# Antibody Fv designs against a bacterial cytoplasmic protein

Target, a bacterial cytoplasmic protein: MSTQKYALFAFNGDPMCFIHVLLNGIEFKEKGHEVQIIMEGSATKLVRDLNGEGSTPSHTMYRKAREMGLIAGACKACSNQMGVLEDVKEQEIPFRDEMHGHPSIPQFREEGWEVITF

Starting Fv, numbered sequentially along each chain: VH: QVQLVESGGGVVRPGRSLRLSCAASGFDVSKGEQNWVRQAPGKGLEWVAYIRGRKSKKYYRDSVKGRFTISRDDSKNTLYLQMNSLRTEDTAVYYCARKGFNYDYRTNTISLVEVWGLGTTVTVSS VL: DIVMTQSPLSLSVTPGEPASISCRSSQSVQDILGFSWLDWYLQKPGHSPQLLIYLADLRASGVPDRFSGSGSGTEYTLKISRVEAEDVGVYYCMQRVTLPRTFGQGTKLEIK

Predicted structure:
Amino acid sequence: MSTQKYALFAFNGDPMCFIHVLLNGIEFKEKGHEVQIIMEGSATKLVRDLNGEGSTPSHTMYRKAREMGLIAGACKACSNQMGVLEDVKEQEIPFRDEMHGHPSIPQFREEGWEVITF
Amino acid sequence: QVQLVESGGGVVRPGRSLRLSCAASGFDVSKGEQNWVRQAPGKGLEWVAYIRGRKSKKYYRDSVKGRFTISRDDSKNTLYLQMNSLRTEDTAVYYCARKGFNYDYRTNTISLVEVWGLGTTVTVSS
Amino acid sequence: DIVMTQSPLSLSVTPGEPASISCRSSQSVQDILGFSWLDWYLQKPGHSPQLLIYLADLRASGVPDRFSGSGSGTEYTLKISRVEAEDVGVYYCMQRVTLPRTFGQGTKLEIK
Repeated sequence: MSTQKYALFAFNGDPMCFIHVLLNGIEFKEKGHEVQIIMEGSATKLVRDLNGEGSTPSHTMYRKAREMGLIAGACKACSNQMGVLEDVKEQEIPFRDEMHGHPSIPQFREEGWEVITF
Repeated sequence: QVQLVESGGGVVRPGRSLRLSCAASGFDVSKGEQNWVRQAPGKGLEWVAYIRGRKSKKYYRDSVKGRFTISRDDSKNTLYLQMNSLRTEDTAVYYCARKGFNYDYRTNTISLVEVWGLGTTVTVSS
Repeated sequence: DIVMTQSPLSLSVTPGEPASISCRSSQSVQDILGFSWLDWYLQKPGHSPQLLIYLADLRASGVPDRFSGSGSGTEYTLKISRVEAEDVGVYYCMQRVTLPRTFGQGTKLEIK
């Protein structure tokens, strides 16, 4: 099976939706693929809300994904709107703002990423 | 280059206080997670405390809770351990350690990075 | 507190030969999703500890691929496929699934 590059865009801030981004990201990585999870829209708030130790399953899975290096970017404009700019900086997650303050899906495609939105 | 340098160790009598410092360079101490870990002479490693997040969430092992306070000063980029009511069993080399992430712009990869200082010695004896 | 027990406490290895260190926990170090929060450290003589393996099987940056970790539940293993002189020191496992974080008692590795 050839190695692929997957960019998983998380837009929805509902933890029930986001856990699927994490599950698929972890599985793609475990199968030897390159994976980037991009925090977008209301999901940027989860950078703050899921940061913790010894908490819910969502907290634990977020922490695992972070340590695997999967949380690879956050929308700067959305992080500002959700009041989580400092949380993103504190966690050392790079901002993406190349498209009027937002991540550019066309740029990911040009760089060879398969893009999946959630 | 990420670096941690501990200082403030010394010899004190039981019941006294010491304040350990851990000067950080190459990263912002307000980011990530910082730990104190100690090692008694000839013994293994023992986790003492950590601090994380910009709201400075703090956690301690039970044997030091109420006596030790972990803190940081963002303006000096320095982590502290205030140690009060010291006991002989607190005698150890104290290490500070940082868990963080490095973004490699060239490869667009994020990796976990853990850096330890060289340690500072605390001796509590009568 | 979760008690971490290592075996052996000491081993002496001929250079180029494999080595294996076991770590057993008093209760599971897997979270409710099955992820193992178990790390391995090496403390070389006269140095501070350094992370080797995290999350049971992920190598830290700069760690040679002769080091590998495995295990589940309460039993974990660090393997060195070919021991080199620079691998001398004390190896510790550490769990961080529950507070307080706890280390094993250490395994001293020496060269024959």

All structures and outcomes here come from computed predictions of the interface, and no affinity was measured.

## The charged contacts of CDR-L3 and CDR-H3

The first mutant, light R96N, replaced a CDR-L3 arginine that formed a salt bridge with target E67 and lay near the positive charge of target R63. The modelled interface deteriorated sharply, and the starting design remained the template. The mutant could not be placed reliably on the target, so its contacts were unknown. The salt bridge, which a short, neutral asparagine cannot make, probably mattered more than the nearby repulsion.

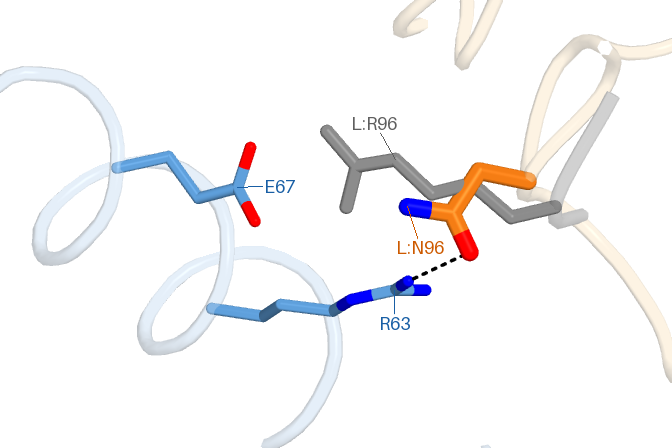
Light R96N beside target R63 and E67, with the old side chain in gray, the new one in orange and target residues in blue. In every panel, a dashed line is a polar contact in that particular model; the text counts only contacts that most of the models share.

Heavy N108R altered a CDR-H3 residue whose backbone hydrogen-bonded to target Q36. The modelled interface improved, and this mutant became the template. Arginine kept the backbone bond and formed a salt bridge with target E111, which apparently outweighed its closeness to the like charge of target R96.

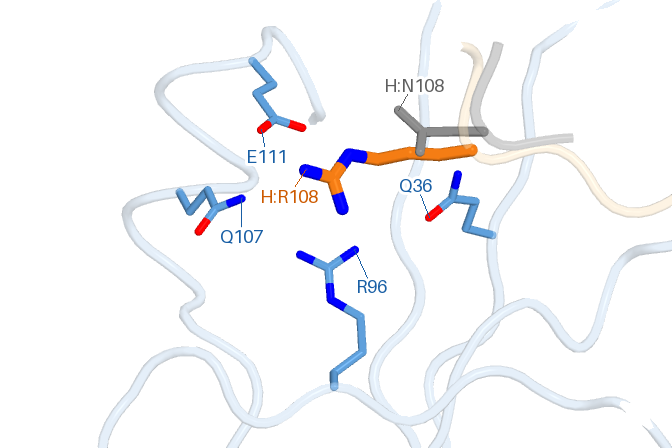
Heavy N108R with target Q36, R96, Q107 and E111.

Heavy R108M then exchanged that arginine, with its links to target Q36 and E111, for a long, uncharged side chain. The modelled interface deteriorated, so arginine stayed. Methionine preserved the backbone bond but lost both the salt bridge and the repulsion, suggesting that length alone did not account for arginine's advantage.

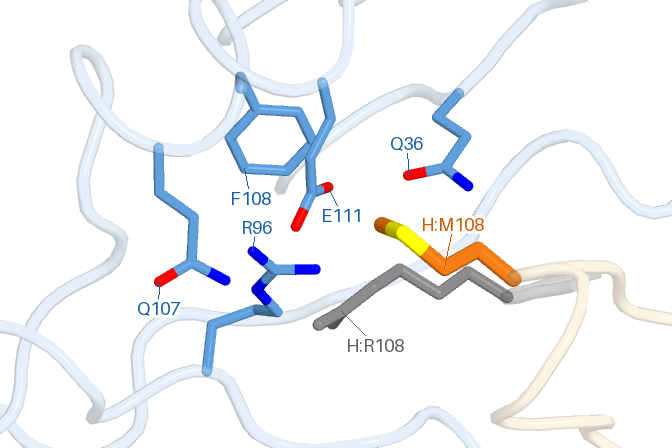
Heavy R108M with target Q36, R96, Q107, F108 and E111.

## Contacts along the target helix from P57 to E67

In CDR-L2, light L55V shortened a leucine that only grazed target K64 and E67. This improved the modelled interface and was carried forward. Valine made the same marginal contacts, while light F35 gained one with target T60. The smaller residue may have let neighbouring side chains settle against the helix, though its own contacts did not explain the gain.

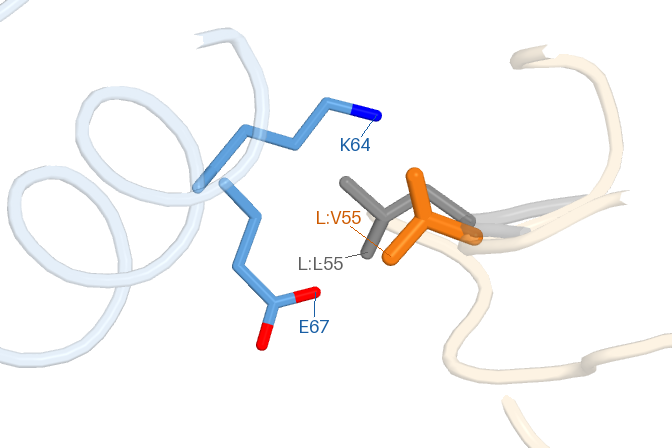
Light L55V beside target K64 and E67.

Light L33V made the same substitution in CDR-L1, where leucine rested against target P57, T60 and M61. The modelled interface improved, and valine joined the template. It touched the same residues, so any explanation is tentative: a compact, beta-branched side chain may have fitted this largely nonpolar patch more easily.

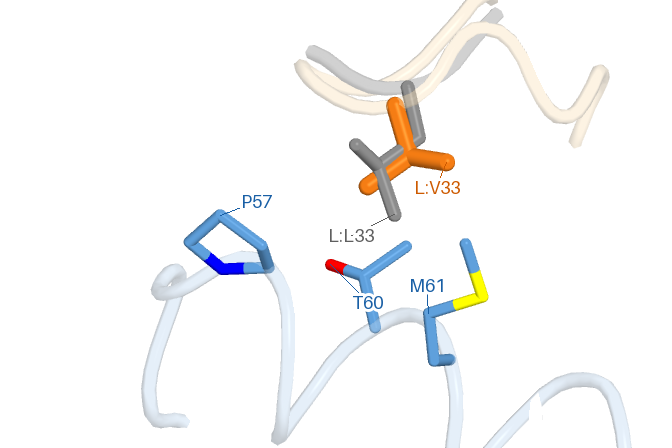
Light L33V against target P57, T60 and M61.

Further along CDR-L1, light W37Y replaced a tryptophan lying across target R63, K64 and E67. A large deterioration of the modelled interface followed, and the template kept tryptophan. Tyrosine touched target R63 and hydrogen-bonded to the backbone of K64, but no longer reached E67. Light V55 also lost target K64, while light L58 gained target M68. The smaller ring probably could not cover the helix as the indole had.

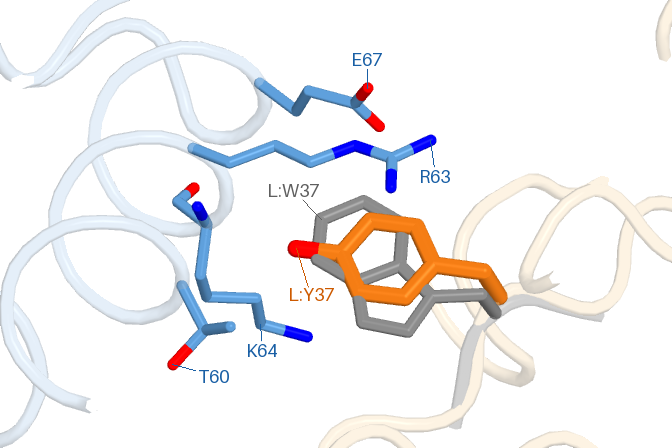
Light W37Y with target T60, R63, K64 and E67.

Heavy F101Q removed a CDR-H3 ring that leaned on target R66 and E67, at a position whose backbone hydrogen-bonded to target E92. The modelled interface deteriorated, and the substitution was dropped. Glutamine retained that bond and added one to the backbone of target R66, but the ring's packing vanished, as did the contact between heavy R54 and target E86. A polar bond seemed a poor exchange for aromatic surface.

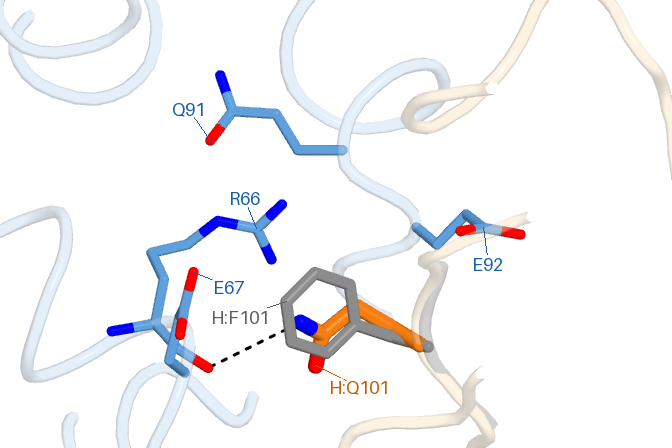
Heavy F101Q with target R66, E67, Q91 and E92.

Light W37E put an acid in place of the indole that spanned target R63, K64 and E67. The modelled interface deteriorated severely, leaving the template as it was. Glutamate did form salt bridges with target R63 and K64. Among other shifts, however, light R96 now lay near the like charge of target K64, and heavy F101 lost its backbone bond to target E92. Complementary charge apparently could not replace broad packing.

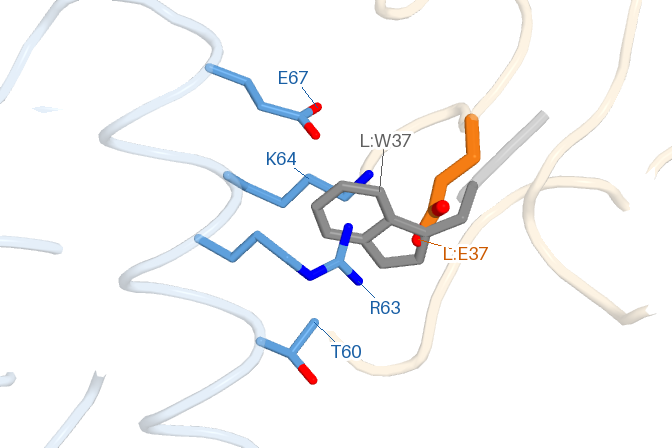
Light W37E with target T60, R63, K64 and E67.

## The heavy-chain loops and CDR-L1

Heavy K55R changed a CDR-H2 lysine that had no persistent contact with the target. The modelled interface was essentially unchanged, and lysine was retained. Arginine found no lasting partner either, consistent with a position outside the contact surface.

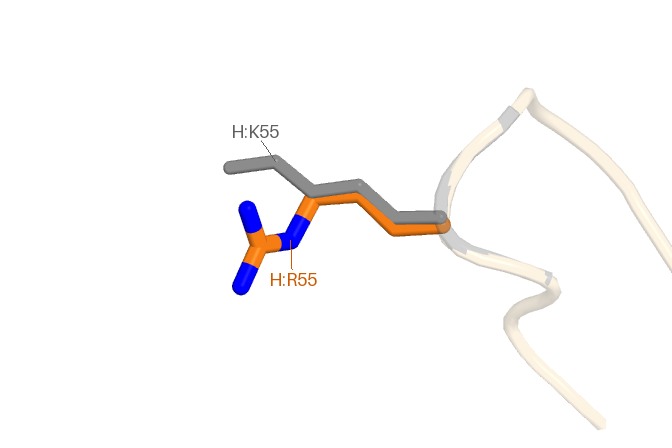
Heavy K55R, with no target residue near enough to be drawn.

Heavy F101Y added a hydroxyl to the ring lying against target R66 and E67. The modelled interface held steady, and the template kept phenylalanine. Tyrosine reproduced both the packing and the backbone bond to target E92. Set beside the glutamine mutant, this suggested that the aromatic ring was the useful feature.

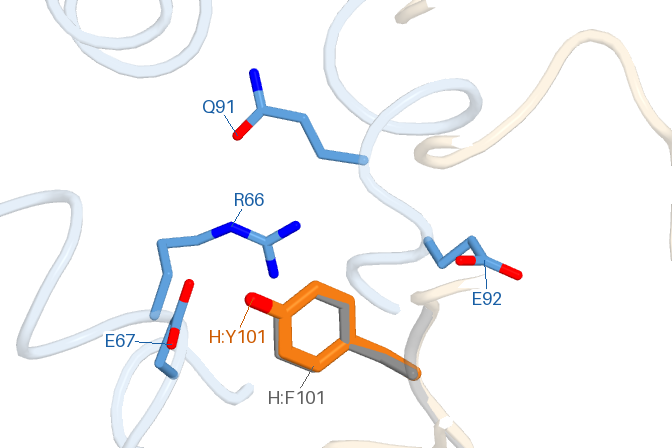
Heavy F101Y with target R66, E67, Q91 and E92.

In CDR-H1, heavy K31S trimmed a lysine that touched target K89, E90 and E92. It made little difference to the modelled interface and was not adopted. Serine still met both glutamates but lost target K89. The lysine had formed no salt bridge, which may explain why its charge was dispensable.

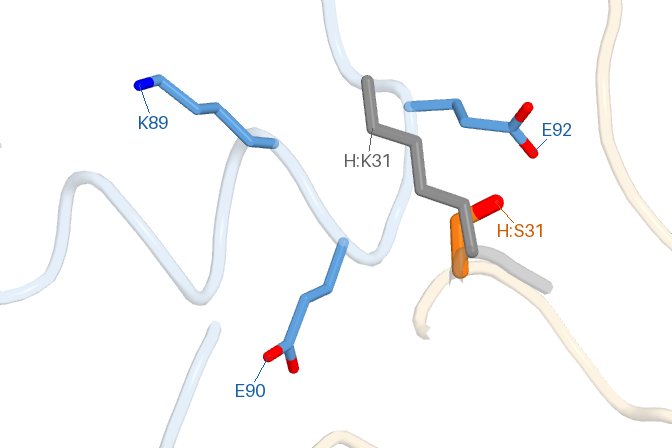
Heavy K31S beside target K89, E90 and E92.

Light V33F introduced an aromatic ring where valine met target P57, T60 and M61. The modelled interface deteriorated markedly, so valine stayed. Phenylalanine touched the same residues, but other contacts disappeared: heavy K31 with target E92, light V55 with target K64, and the salt bridge from heavy R54 to target E90. Accommodating the ring may have shifted the whole Fv.

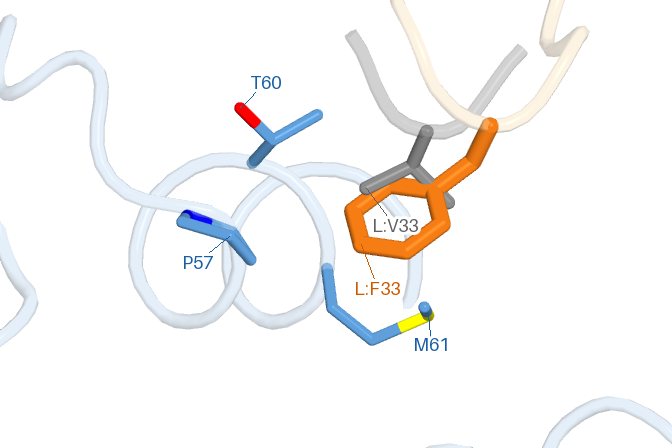
Light V33F against target P57, T60 and M61.

Heavy R52V replaced the CDR-H2 arginine that formed a salt bridge with target E53. Little changed in the modelled interface, and the template was kept. Valine had no stable target contact, so this salt bridge appeared to contribute little, perhaps because water competed for both charges.

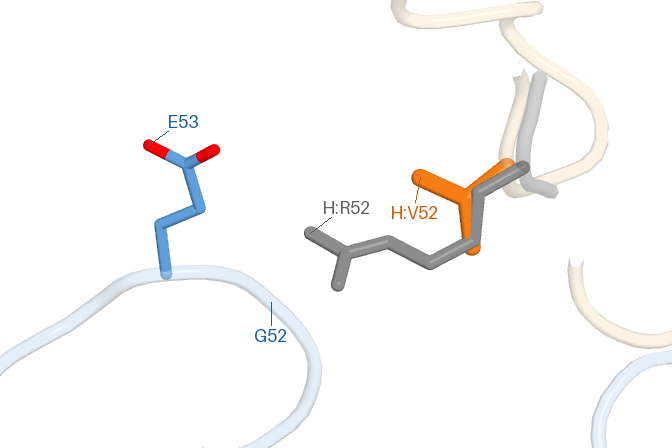
Heavy R52V near target G52 and E53.

Light W37Q substituted a neutral amide for the tryptophan covering target R63, K64 and E67. The modelled interface deteriorated greatly, and the mutant was set aside. Glutamine only brushed target E67. Heavy K31 and R54 lost contact with target E92 and E86 respectively, although heavy K57 reached target E53. As with tyrosine and glutamate, the likeliest cause was the loss of the indole's broad face.

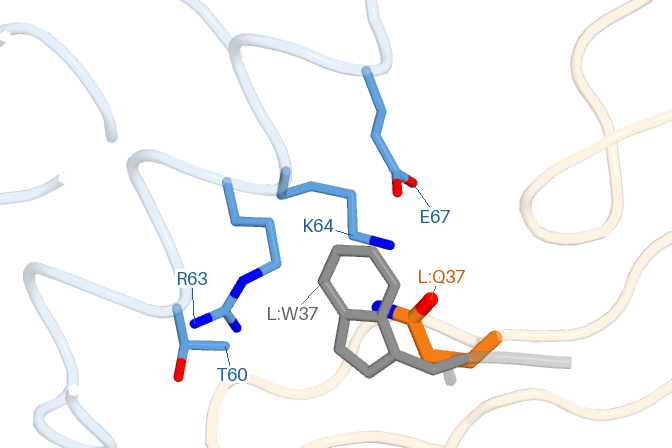
Light W37Q with target T60, R63, K64 and E67.

Heavy R54Y changed a CDR-H2 arginine that touched target E86 and E90, formed salt bridges with D87 and E90, and bonded to E90 through its backbone. The modelled interface came out about level, and arginine remained. Tyrosine kept only the packing against target E90, but the backbones of heavy G32 and G53 gained hydrogen bonds to that residue. These may have offset the lost salt bridges.

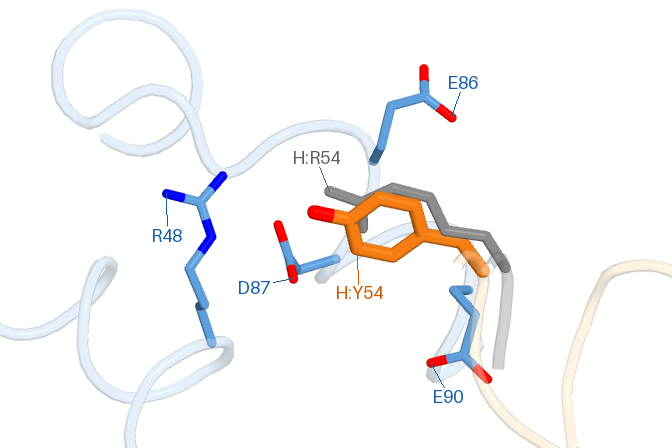
Heavy R54Y with target R48, E86, D87 and E90.

Heavy R52N placed a small polar residue where arginine paired with target E53. The modelled interface neither improved nor deteriorated appreciably, and the substitution was not carried forward. Like valine, asparagine made no lasting contact, supporting the inference that this charge pair was optional.

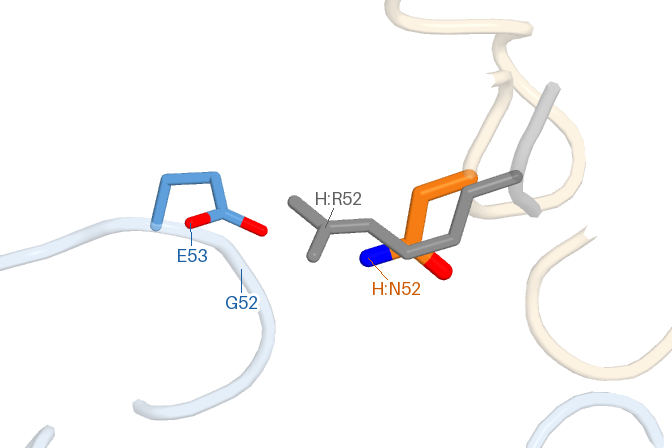
Heavy R52N near target G52 and E53.

Light V33W put tryptophan in place of the valine against target P57, T60 and M61. The modelled interface deteriorated, and valine was retained. Tryptophan kept those contacts, reached target I19, and hydrogen-bonded to target T60 and the backbone of P57, while light D31 lost its contact with target T60. Bulk again seemed unfavorable, though the added bonds may explain why the setback was smaller than with phenylalanine.

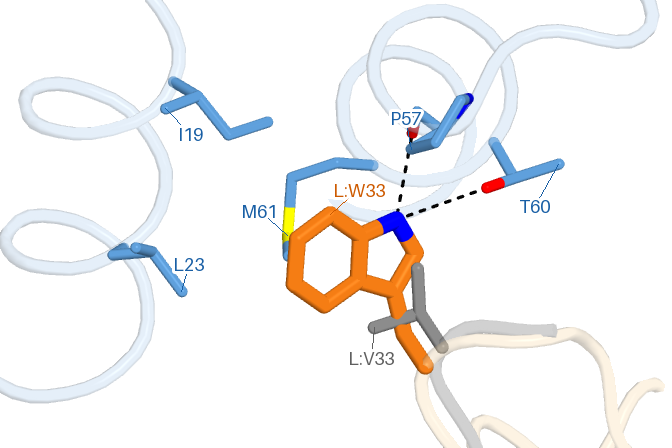
Light V33W with target I19, L23, P57, T60 and M61.

## The interface as a whole

The best design combined heavy N108R, light L55V and light L33V. Its modelled interface was greatly improved over the start and was predicted with confidence.

Final Fv: VH: QVQLVESGGGVVRPGRSLRLSCAASGFDVSKGEQNWVRQAPGKGLEWVAYIRGRKSKKYYRDSVKGRFTISRDDSKNTLYLQMNSLRTEDTAVYYCARKGFNYDYRTRTISLVEVWGLGTTVTVSS VL: DIVMTQSPLSLSVTPGEPASISCRSSQSVQDIVGFSWLDWYLQKPGHSPQLLIYVADLRASGVPDRFSGSGSGTEYTLKISRVEAEDVGVYYCMQRVTLPRTFGQGTKLEIK

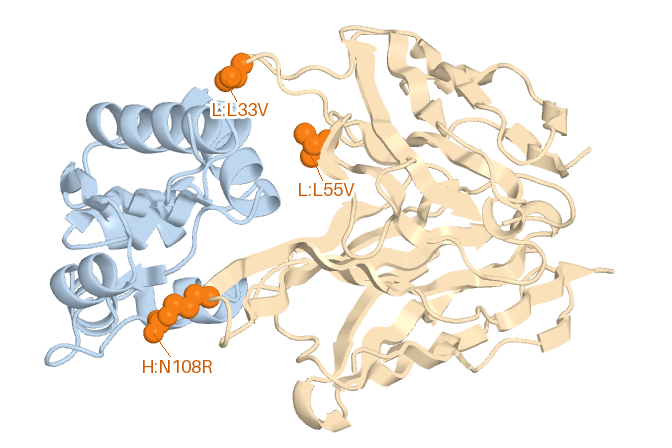
The final complex, with the target in pale blue, the binder in pale orange and the side chains that differ from the start as orange spheres.

The predictions favored a binder fitted closely to the target helix from P57 to E67. That meant tryptophan at light 37 across target R63, K64 and E67, arginine at light 96 paired with target E67, and phenylalanine or tyrosine at heavy 101 against target R66 and E67. Compact valines were preferred to leucines at light 33 and 55. Away from this helix, the predictions favored arginine at heavy 108, within reach of target E111.

Heavy 31, 52, 54 and 55 tolerated the individual substitutions tried, even where salt bridges were lost. Other contacts went untested, including heavy R98 with target E92, heavy Y103 and I110 with target P94, and light F35 and Y54 along the helix.

The predictions argued against aromatic bulk at light 33, removing the charge at light 96 or heavy 108, and trading the indole at light 37 or the ring at heavy 101 for smaller or more polar groups, even when those groups made new hydrogen bonds or salt bridges.